Client: How does the starting design sit on its target, a bromodomain-containing protein from Soboliphyme baturini?

Target: MVVRPRTEFLLNVVDSLAKKDDLNVFAQPVLEQEVPGYHRIIKKPIDLAAMREKILNFECRSLVSLEQDFMLMISNCLKFNRKNPYYYKYGLRMKEEVGLFC

Starting minibinder: MEELIEEALEEIKEVADEKIVELFAAVFKEIAKEYDGEEAEEKIKRILKVLLGMEENGQYDELDYIYRAGESKNSIEIVIAILLNYEEEDED

In silico complex, binder last:
């Protein structure tokens, strides 16, 4: 017997993360046209919309999987913005506010 | 209610160490405090079924996640919320 979190519960967790993302930095995929050079630096992009899609498609079916994607998302932010103190600190704040999932 | 909790903890002892048993003693005690008897019993049985299902099915990463959540601030309420939102997956 396999037990899994309800799809609605996982979506609610993503929505909670979205509420903490005040500037919508993580809301949608980063477009290369809008941020030239992004995909040269970030090889595994992930965003909140993609996380919702993975839940709806049953590609993300656990809190462990969701946590992994969130940590990847934050890591991408910190890596790309290494020399931008404003967005680097923003990424650290997001990590801290969601640390209760870890 | 005390007998149900003791029985549930004995089942958990068969598959988990002392630290985990202590976590679920606190979880079940909190449920018994917050809910009426019949509702509390239903929730305790549901949580026990989820935990034993995870163990039986080898879902050890998820068990680890639950145990780590149990070490956090306000941990009891968080563990209850998580486990009450698990359900059996349909077999195909």
């Amino acid at each position: 017997m396999v037990v899994r979190p309800r799809t609605e519960f996982l979506l609610n967790v993503v929505d909670s993360l979205a509420k903490k993302d005040d500037l919508n930095v993580f809301a949608q995929p980063v477009l290369e046209q809008e941020v030239p050079g992004y995909h040269r630096i970030i090889k595994k992009p992930i965003d909140l919309a993609a996380m919702r899609e993975k839940i709806l498609n049953f590609e993300c079916r656990s809190l462990v999987s969701l946590e992994q994607d969130f940590m990847l998302m934050i890591s991408n932010c910190l890596k790309f913005n290494r020399k931008n103190p404003y967005y680097y600190k923003y990424g650290l704040r997001m990590k801290e506010e969601v640390g209760l999932f870890c | 209610m005390e007998e149900l909790i003791e029985e549930a903890l004995e089942e958990i002892k068969e598959v988990a160490d002392e630290k985990i048993v202590e976590l679920f003693a606190a979880v079940f005690k909190e449920i018994a405090k917050e809910y009426d008897g019949e509702e509390a019993e239903e929730k305790i049985k549901r949580i026990l079924k989820v935990l034993l299902g995870m163990e039986e099915n080898g879902q050890y990463d998820e068990l680890d996640y639950i145990y780590r959540a149990g070490e956090s601030k306000n941990s009891i309420e968080i563990v209850i919320a998580i486990l009450l939102n698990y359900e059996e997956e349909d077999e195909d």

Consultant: The binder's strand pairs through Glu87 and Glu89 with target Arg4 and Val2. Its third helix covers target Met1 and Val3, while Tyr65, on its fourth, lies against target Leu63, Val64 and Glu67. Every structure and outcome here is a computed estimate, not a measurement.

Client: Taking that as the template, should leucine in place of Lys49 go into affinity maturation?

Consultant: Optional; predicted binding seems unaffected. Lysine rests against target Met1 and leucine finds no steady partner, so that contact looks dispensable. Lys49 stays.

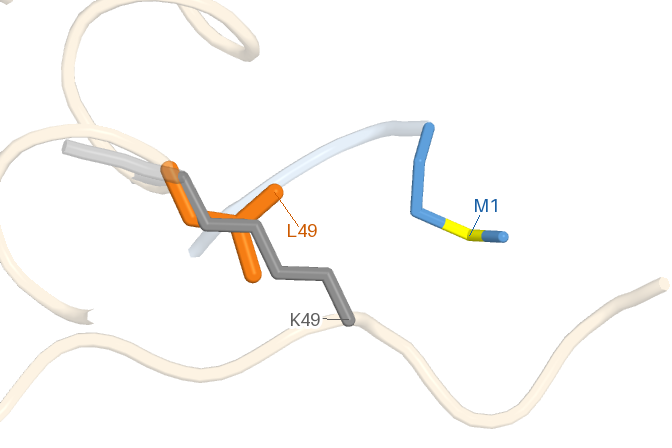
Leucine in place of Lys49 near target Met1, with the old side chain gray, the new one orange and target residues blue. The close-ups each come from a single predicted structure, whose polar contacts are dashed; some don't hold up in repeat predictions, and the text doesn't count them.

Client: Is leucine in place of Tyr65 a gain-of-affinity edit?

Consultant: Yes, predicted affinity improves. Leucine keeps target Leu63 and Val64 but leaves Glu67, and binder Glu62 shifts from target Ser62 to Val64. A compact aliphatic side chain may fit this hydrophobic patch better. This becomes the template.

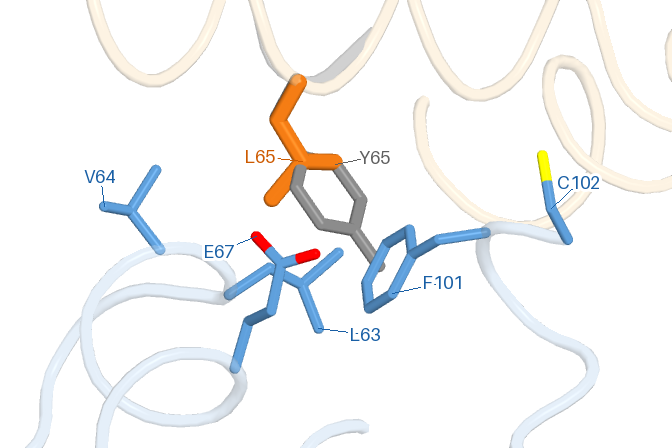
Leucine in place of Tyr65, with target Leu63, Val64 and Glu67.

Client: Are alanine in place of Arg68, glycine in place of Ala69 and leucine in place of Ile82 an upgrade?

Consultant: No, a large predicted downgrade, with no reliable docking. Alanine cannot keep Arg68's salt bridge to target Glu67, glycine may loosen the helix, and leucine reshapes a side chain that met target Leu63. Their effects cannot be separated.

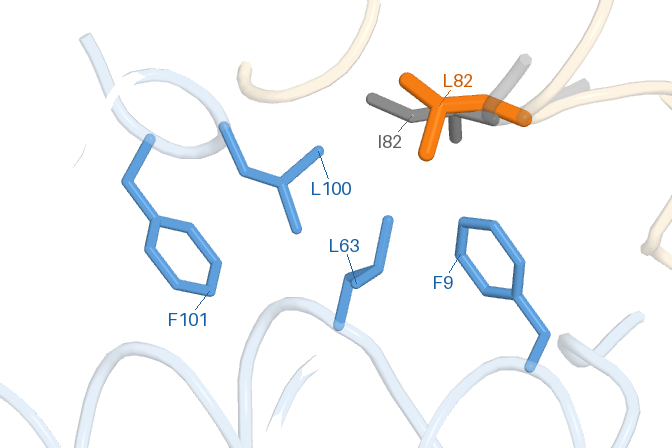
Leucine in place of Ile82, with target Phe9, Leu63, Leu100 and Phe101.

Client: What is your estimate for lysine in place of Glu10, methionine in place of Gln59 and valine in place of Glu88?

Consultant: They strengthen binding, by this estimate, and join the template. Met59 trades a backbone hydrogen bond for packing against target Val3, and Val88 reaches Val3 as well as target Met1. Position 10 stays off the interface. Added hydrophobic contact plausibly outweighs losses such as binder Glu62's salt bridge to target Arg4.

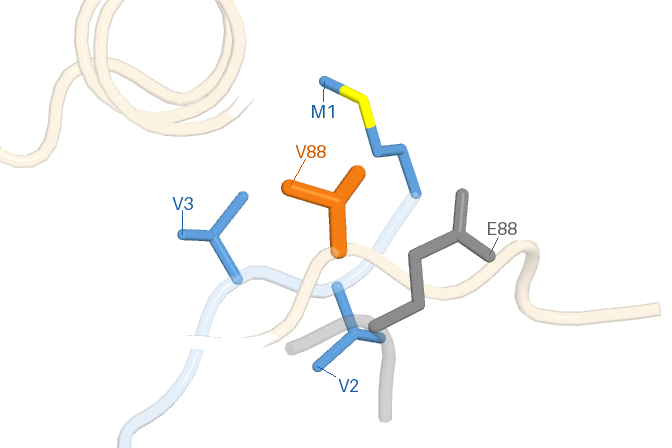
Valine in place of Glu88, with target Met1, Val2 and Val3.

Client: Is a design with isoleucine in place of Val50, glycine in place of Asn74 and glutamate in place of Val88 worse than the template?

Consultant: Yes, it is predicted to be worse. Ile50 meets target Val3 more fully, but Glu88 loses it, and binder Glu56 and Asn57 let go of target Met1. Loop position 74 has no steady contact either way.

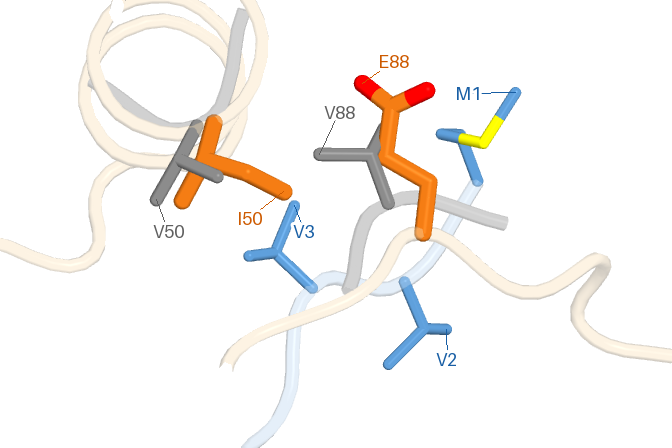
Glutamate in place of Val88 and isoleucine in place of Val50, with target Met1, Val2 and Val3.

Client: Would glutamate in place of Val88 alone change binding?

Consultant: Yes, it is expected to be far weaker. Glutamate only grazes target Met1, Val2 and Val3. That singles out Val88, which probably suits both the strand and its nonpolar neighbors.

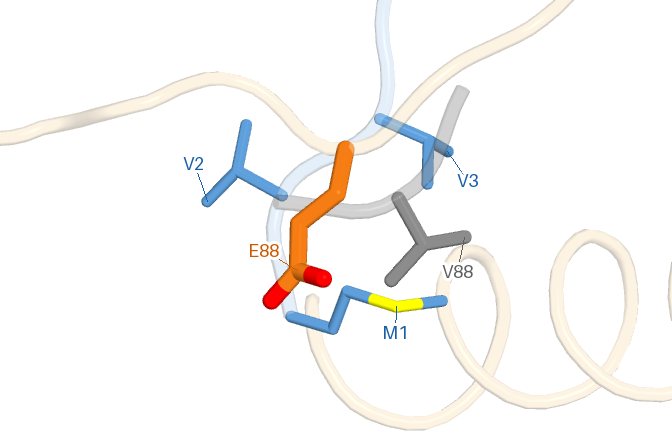
Glutamate in place of Val88, with target Met1, Val2 and Val3.

Client: Should asparagine in place of Ser72 go forward?

Consultant: Optional; modelled binding seems unaffected. This fourth-helix position swaps a glancing contact with target Gly99 for one with Cys102. The template keeps serine.

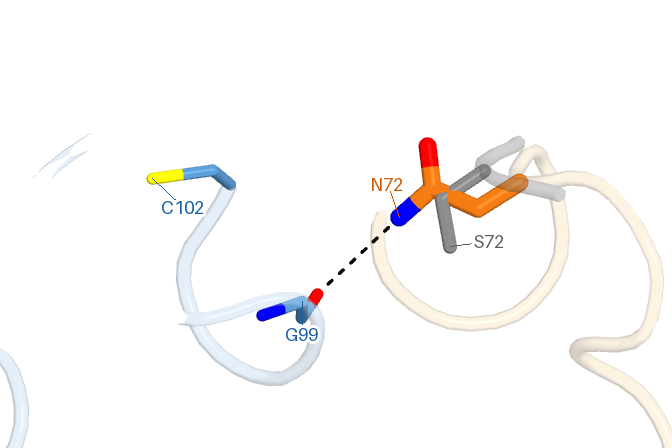
Asparagine in place of Ser72, with target Gly99 and Cys102.

Client: Do glycine in place of Ala40, asparagine in place of Ser72 and phenylalanine in place of Ala81 gain affinity?

Consultant: Yes, computed affinity improves, and all are carried forward. On the fifth helix, Phe81 lies against target Phe9, which alanine hardly reached. Gly40 is off the interface and Asn72 skims target Phe101 and Cys102, while binder Glu62 gains a hydrogen bond to target Leu63's backbone. Aromatic packing is a plausible cause, though not isolated here.

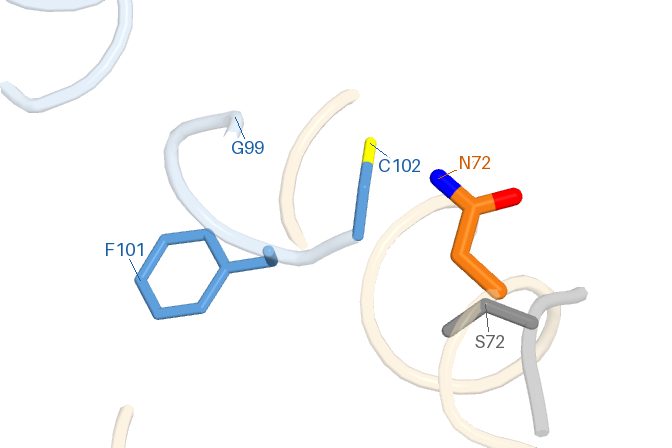
Asparagine in place of Ser72, with target Gly99, Phe101 and Cys102.

Client: Is isoleucine in place of Val50, by itself, an upgrade?

Consultant: No, more of a predicted sidegrade. Both only brush target Val3, so the extra carbon seems to add little. Val50 stays.

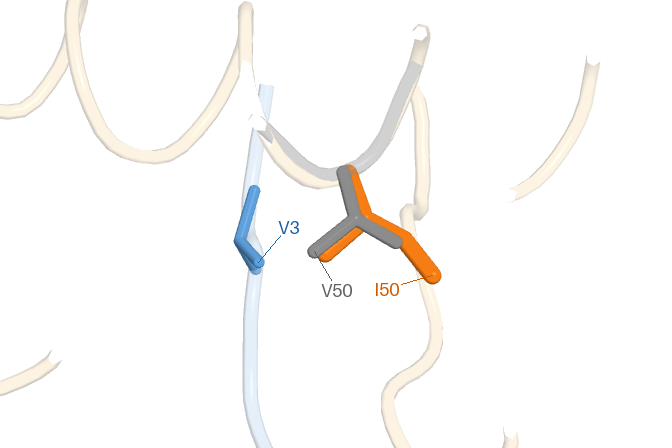
Isoleucine in place of Val50, with target Val3.

Client: Do glutamine in place of Leu65, valine in place of Ile78 and aspartate in place of Glu89 strengthen, weaken or preserve binding?

Consultant: They weaken it, by this estimate. Gln65 hydrogen-bonds to target Glu67 and the Leu63 backbone, but both it and Val78 lose target Phe101. Asp89 keeps the strand pairing. The new polar bonds may not repay the lost packing.

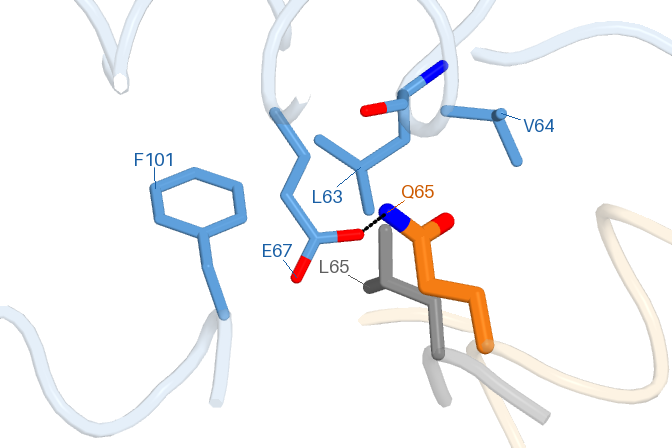
Glutamine in place of Leu65, with target Leu63, Val64, Glu67 and Phe101.

Client: Is the design with leucine in place of Ile78 worse?

Consultant: No, it is predicted to be equivalent. Either isomer supplies a nonpolar surface for target Phe101. Ile78 stays.

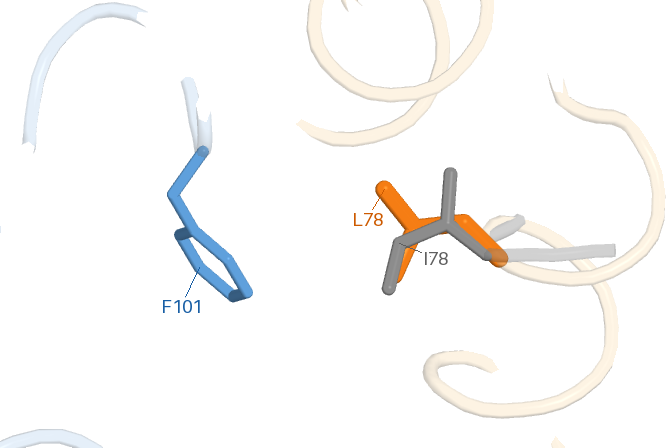
Leucine in place of Ile78, with target Phe101.

Client: Would tryptophan in place of Asn72 bind any differently?

Consultant: Essentially no differently, as modelled, so it is not adopted. The ring spreads over target Val98, Gly99 and Phe101, where asparagine made only light contact. The contacts don't explain why that earns nothing.

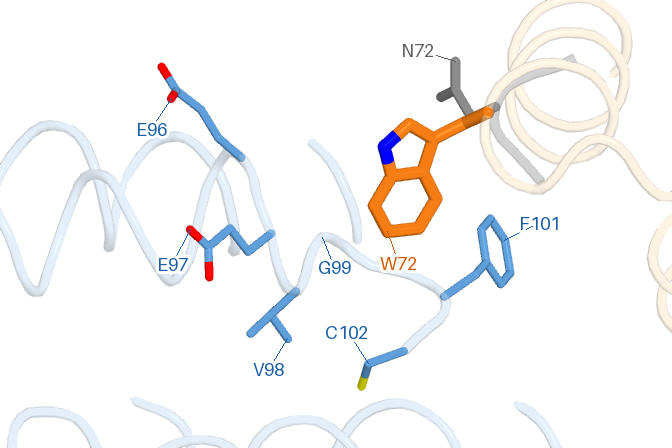
Tryptophan in place of Asn72, with target Val98, Gly99, Phe101 and Cys102.

Client: Should glutamine in place of Glu56 go into affinity maturation?

Consultant: Optional; predicted binding seems unaffected. Contact with target Met1 thins, but the charge on this third-helix residue appears unimportant. Glu56 stays.

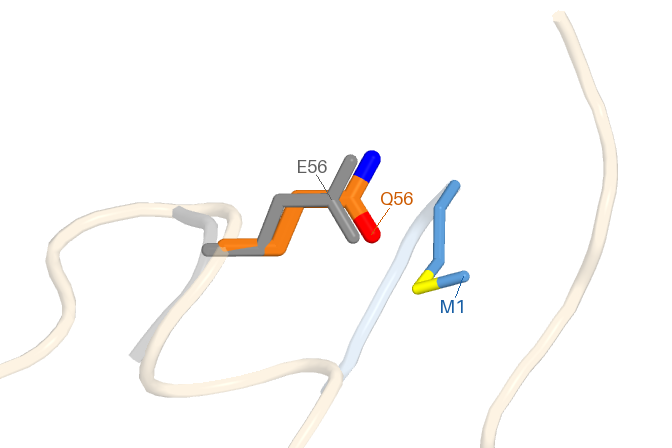
Glutamine in place of Glu56, with target Met1.

Client: Do methionine in place of Leu65, leucine in place of Phe81 and asparagine in place of Leu84 gain affinity?

Consultant: No, they sharply reduce predicted affinity. Met65 loses target Glu67 and Phe101, and Leu81 scarcely reaches target Phe9. Asn84 adds a backbone hydrogen bond to target Arg6, apparently too little to offset poorer packing on both rings.

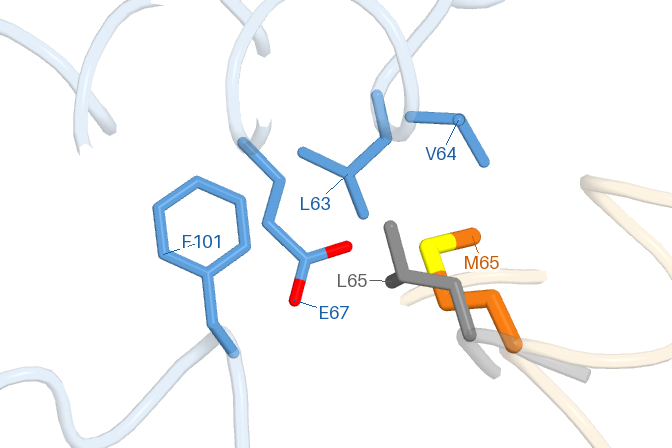
Methionine in place of Leu65, with target Leu63, Val64, Glu67 and Phe101.

Client: Is valine in place of Phe81 an upgrade?

Consultant: No, a large predicted downgrade, without a dependable bound pose. This lone edit suggests the template relies on the ring against target Phe9. Earlier templates docked with alanine here, so valine's branching, awkward in a helix, may also matter.

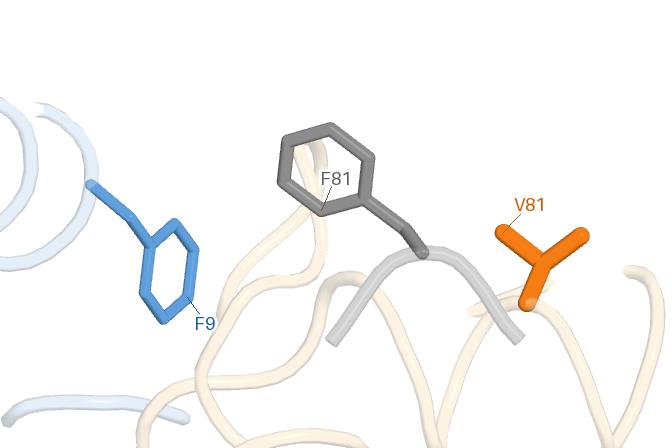
Valine in place of Phe81, laid onto the template's pose, with target Phe9.

Client: What is your estimate for alanine in place of Gly53, aspartate in place of Glu62 and glutamate in place of Val88?

Consultant: They weaken binding greatly, by this estimate. Ala53 gains packing on target Val3, but Glu88 loses it. The shorter Asp62 drops the hydrogen bonds to the backbone of target Leu63 and Val64. Glu88 was very costly alone, so the others' share is uncertain.

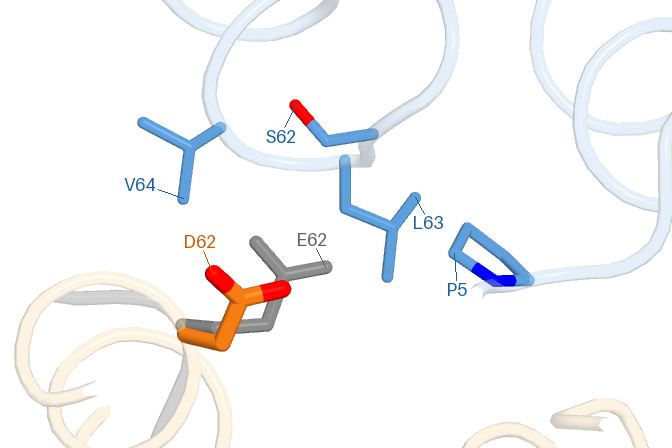
Aspartate in place of Glu62, with target Ser62, Leu63 and Val64.

Client: Is the design with tryptophan in place of Leu65 worse?

Consultant: Yes, it is predicted to be worse. Tryptophan hydrogen-bonds to target Glu67 and reaches Cys102 but loses Phe101, and binder Arg68's salt bridge disappears. As with tyrosine, the ring may be too bulky.

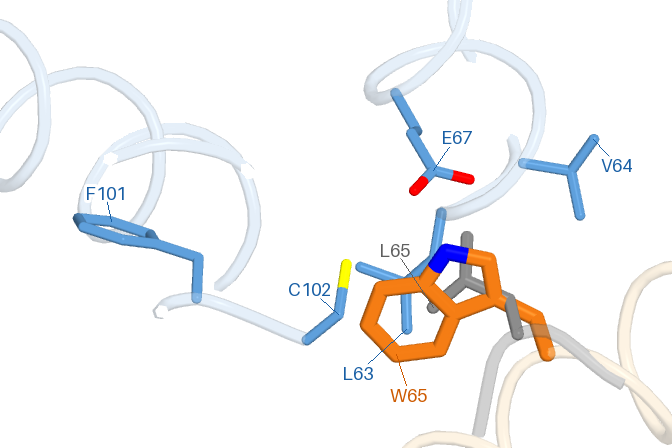
Tryptophan in place of Leu65, with target Leu63, Val64, Glu67, Phe101 and Cys102.

Client: Would methionine in place of Ala69 change binding?

Consultant: Essentially no change is expected. Both touch target Phe101, but with methionine, binder Leu65 and Lys73 lose that ring, perhaps cancelling any benefit. Ala69 stays.

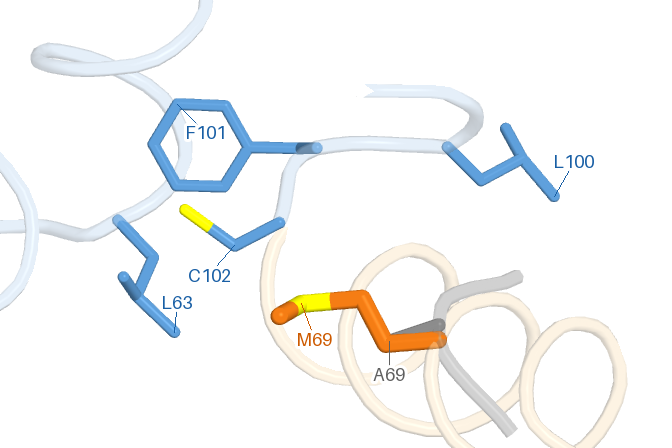
Methionine in place of Ala69, with target Leu63, Leu100, Phe101 and Cys102.

Client: Which design is best overall?

Consultant: The template carrying Lys10, Gly40, Met59, Leu65, Asn72, Phe81 and Val88. Its interface is confidently modelled, and it is predicted to bind far better than the start.

Final design: MEELIEEALKEIKEVADEKIVELFAAVFKEIAKEYDGEEGEEKIKRILKVLLGMEENGMYDELDLIYRAGENKNSIEIVIFILLNYEVEDED

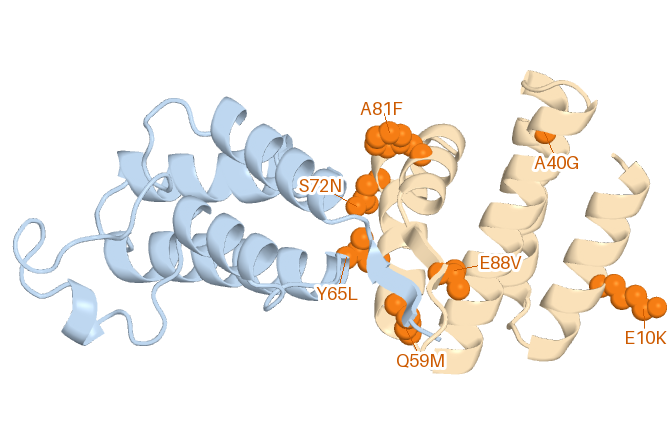
The final complex, with the target pale blue, the binder pale orange and side chains that differ from the start as orange spheres.

Client: What does this target want from a binder?

Consultant: The predictions favor a strand paired with target Val2 and Arg4, with nonpolar side chains, notably binder Val88, covering target Met1 and Val3. They favor leucine at binder position 65 against target Leu63, Val64 and Phe101, and phenylalanine at 81 against target Phe9. Binder Glu62's hydrogen bonds, Arg68's salt bridge and aliphatic packing at 78 look worth keeping, though they were disrupted only in combined edits.

Binder positions 49, 50, 56 and 72 tolerate the changes tried, with no predicted gain. The predictions argue against glutamate at 88, valine at 81, large aromatics at 65 and, less certainly, trading hydrophobic packing for extra hydrogen bonds.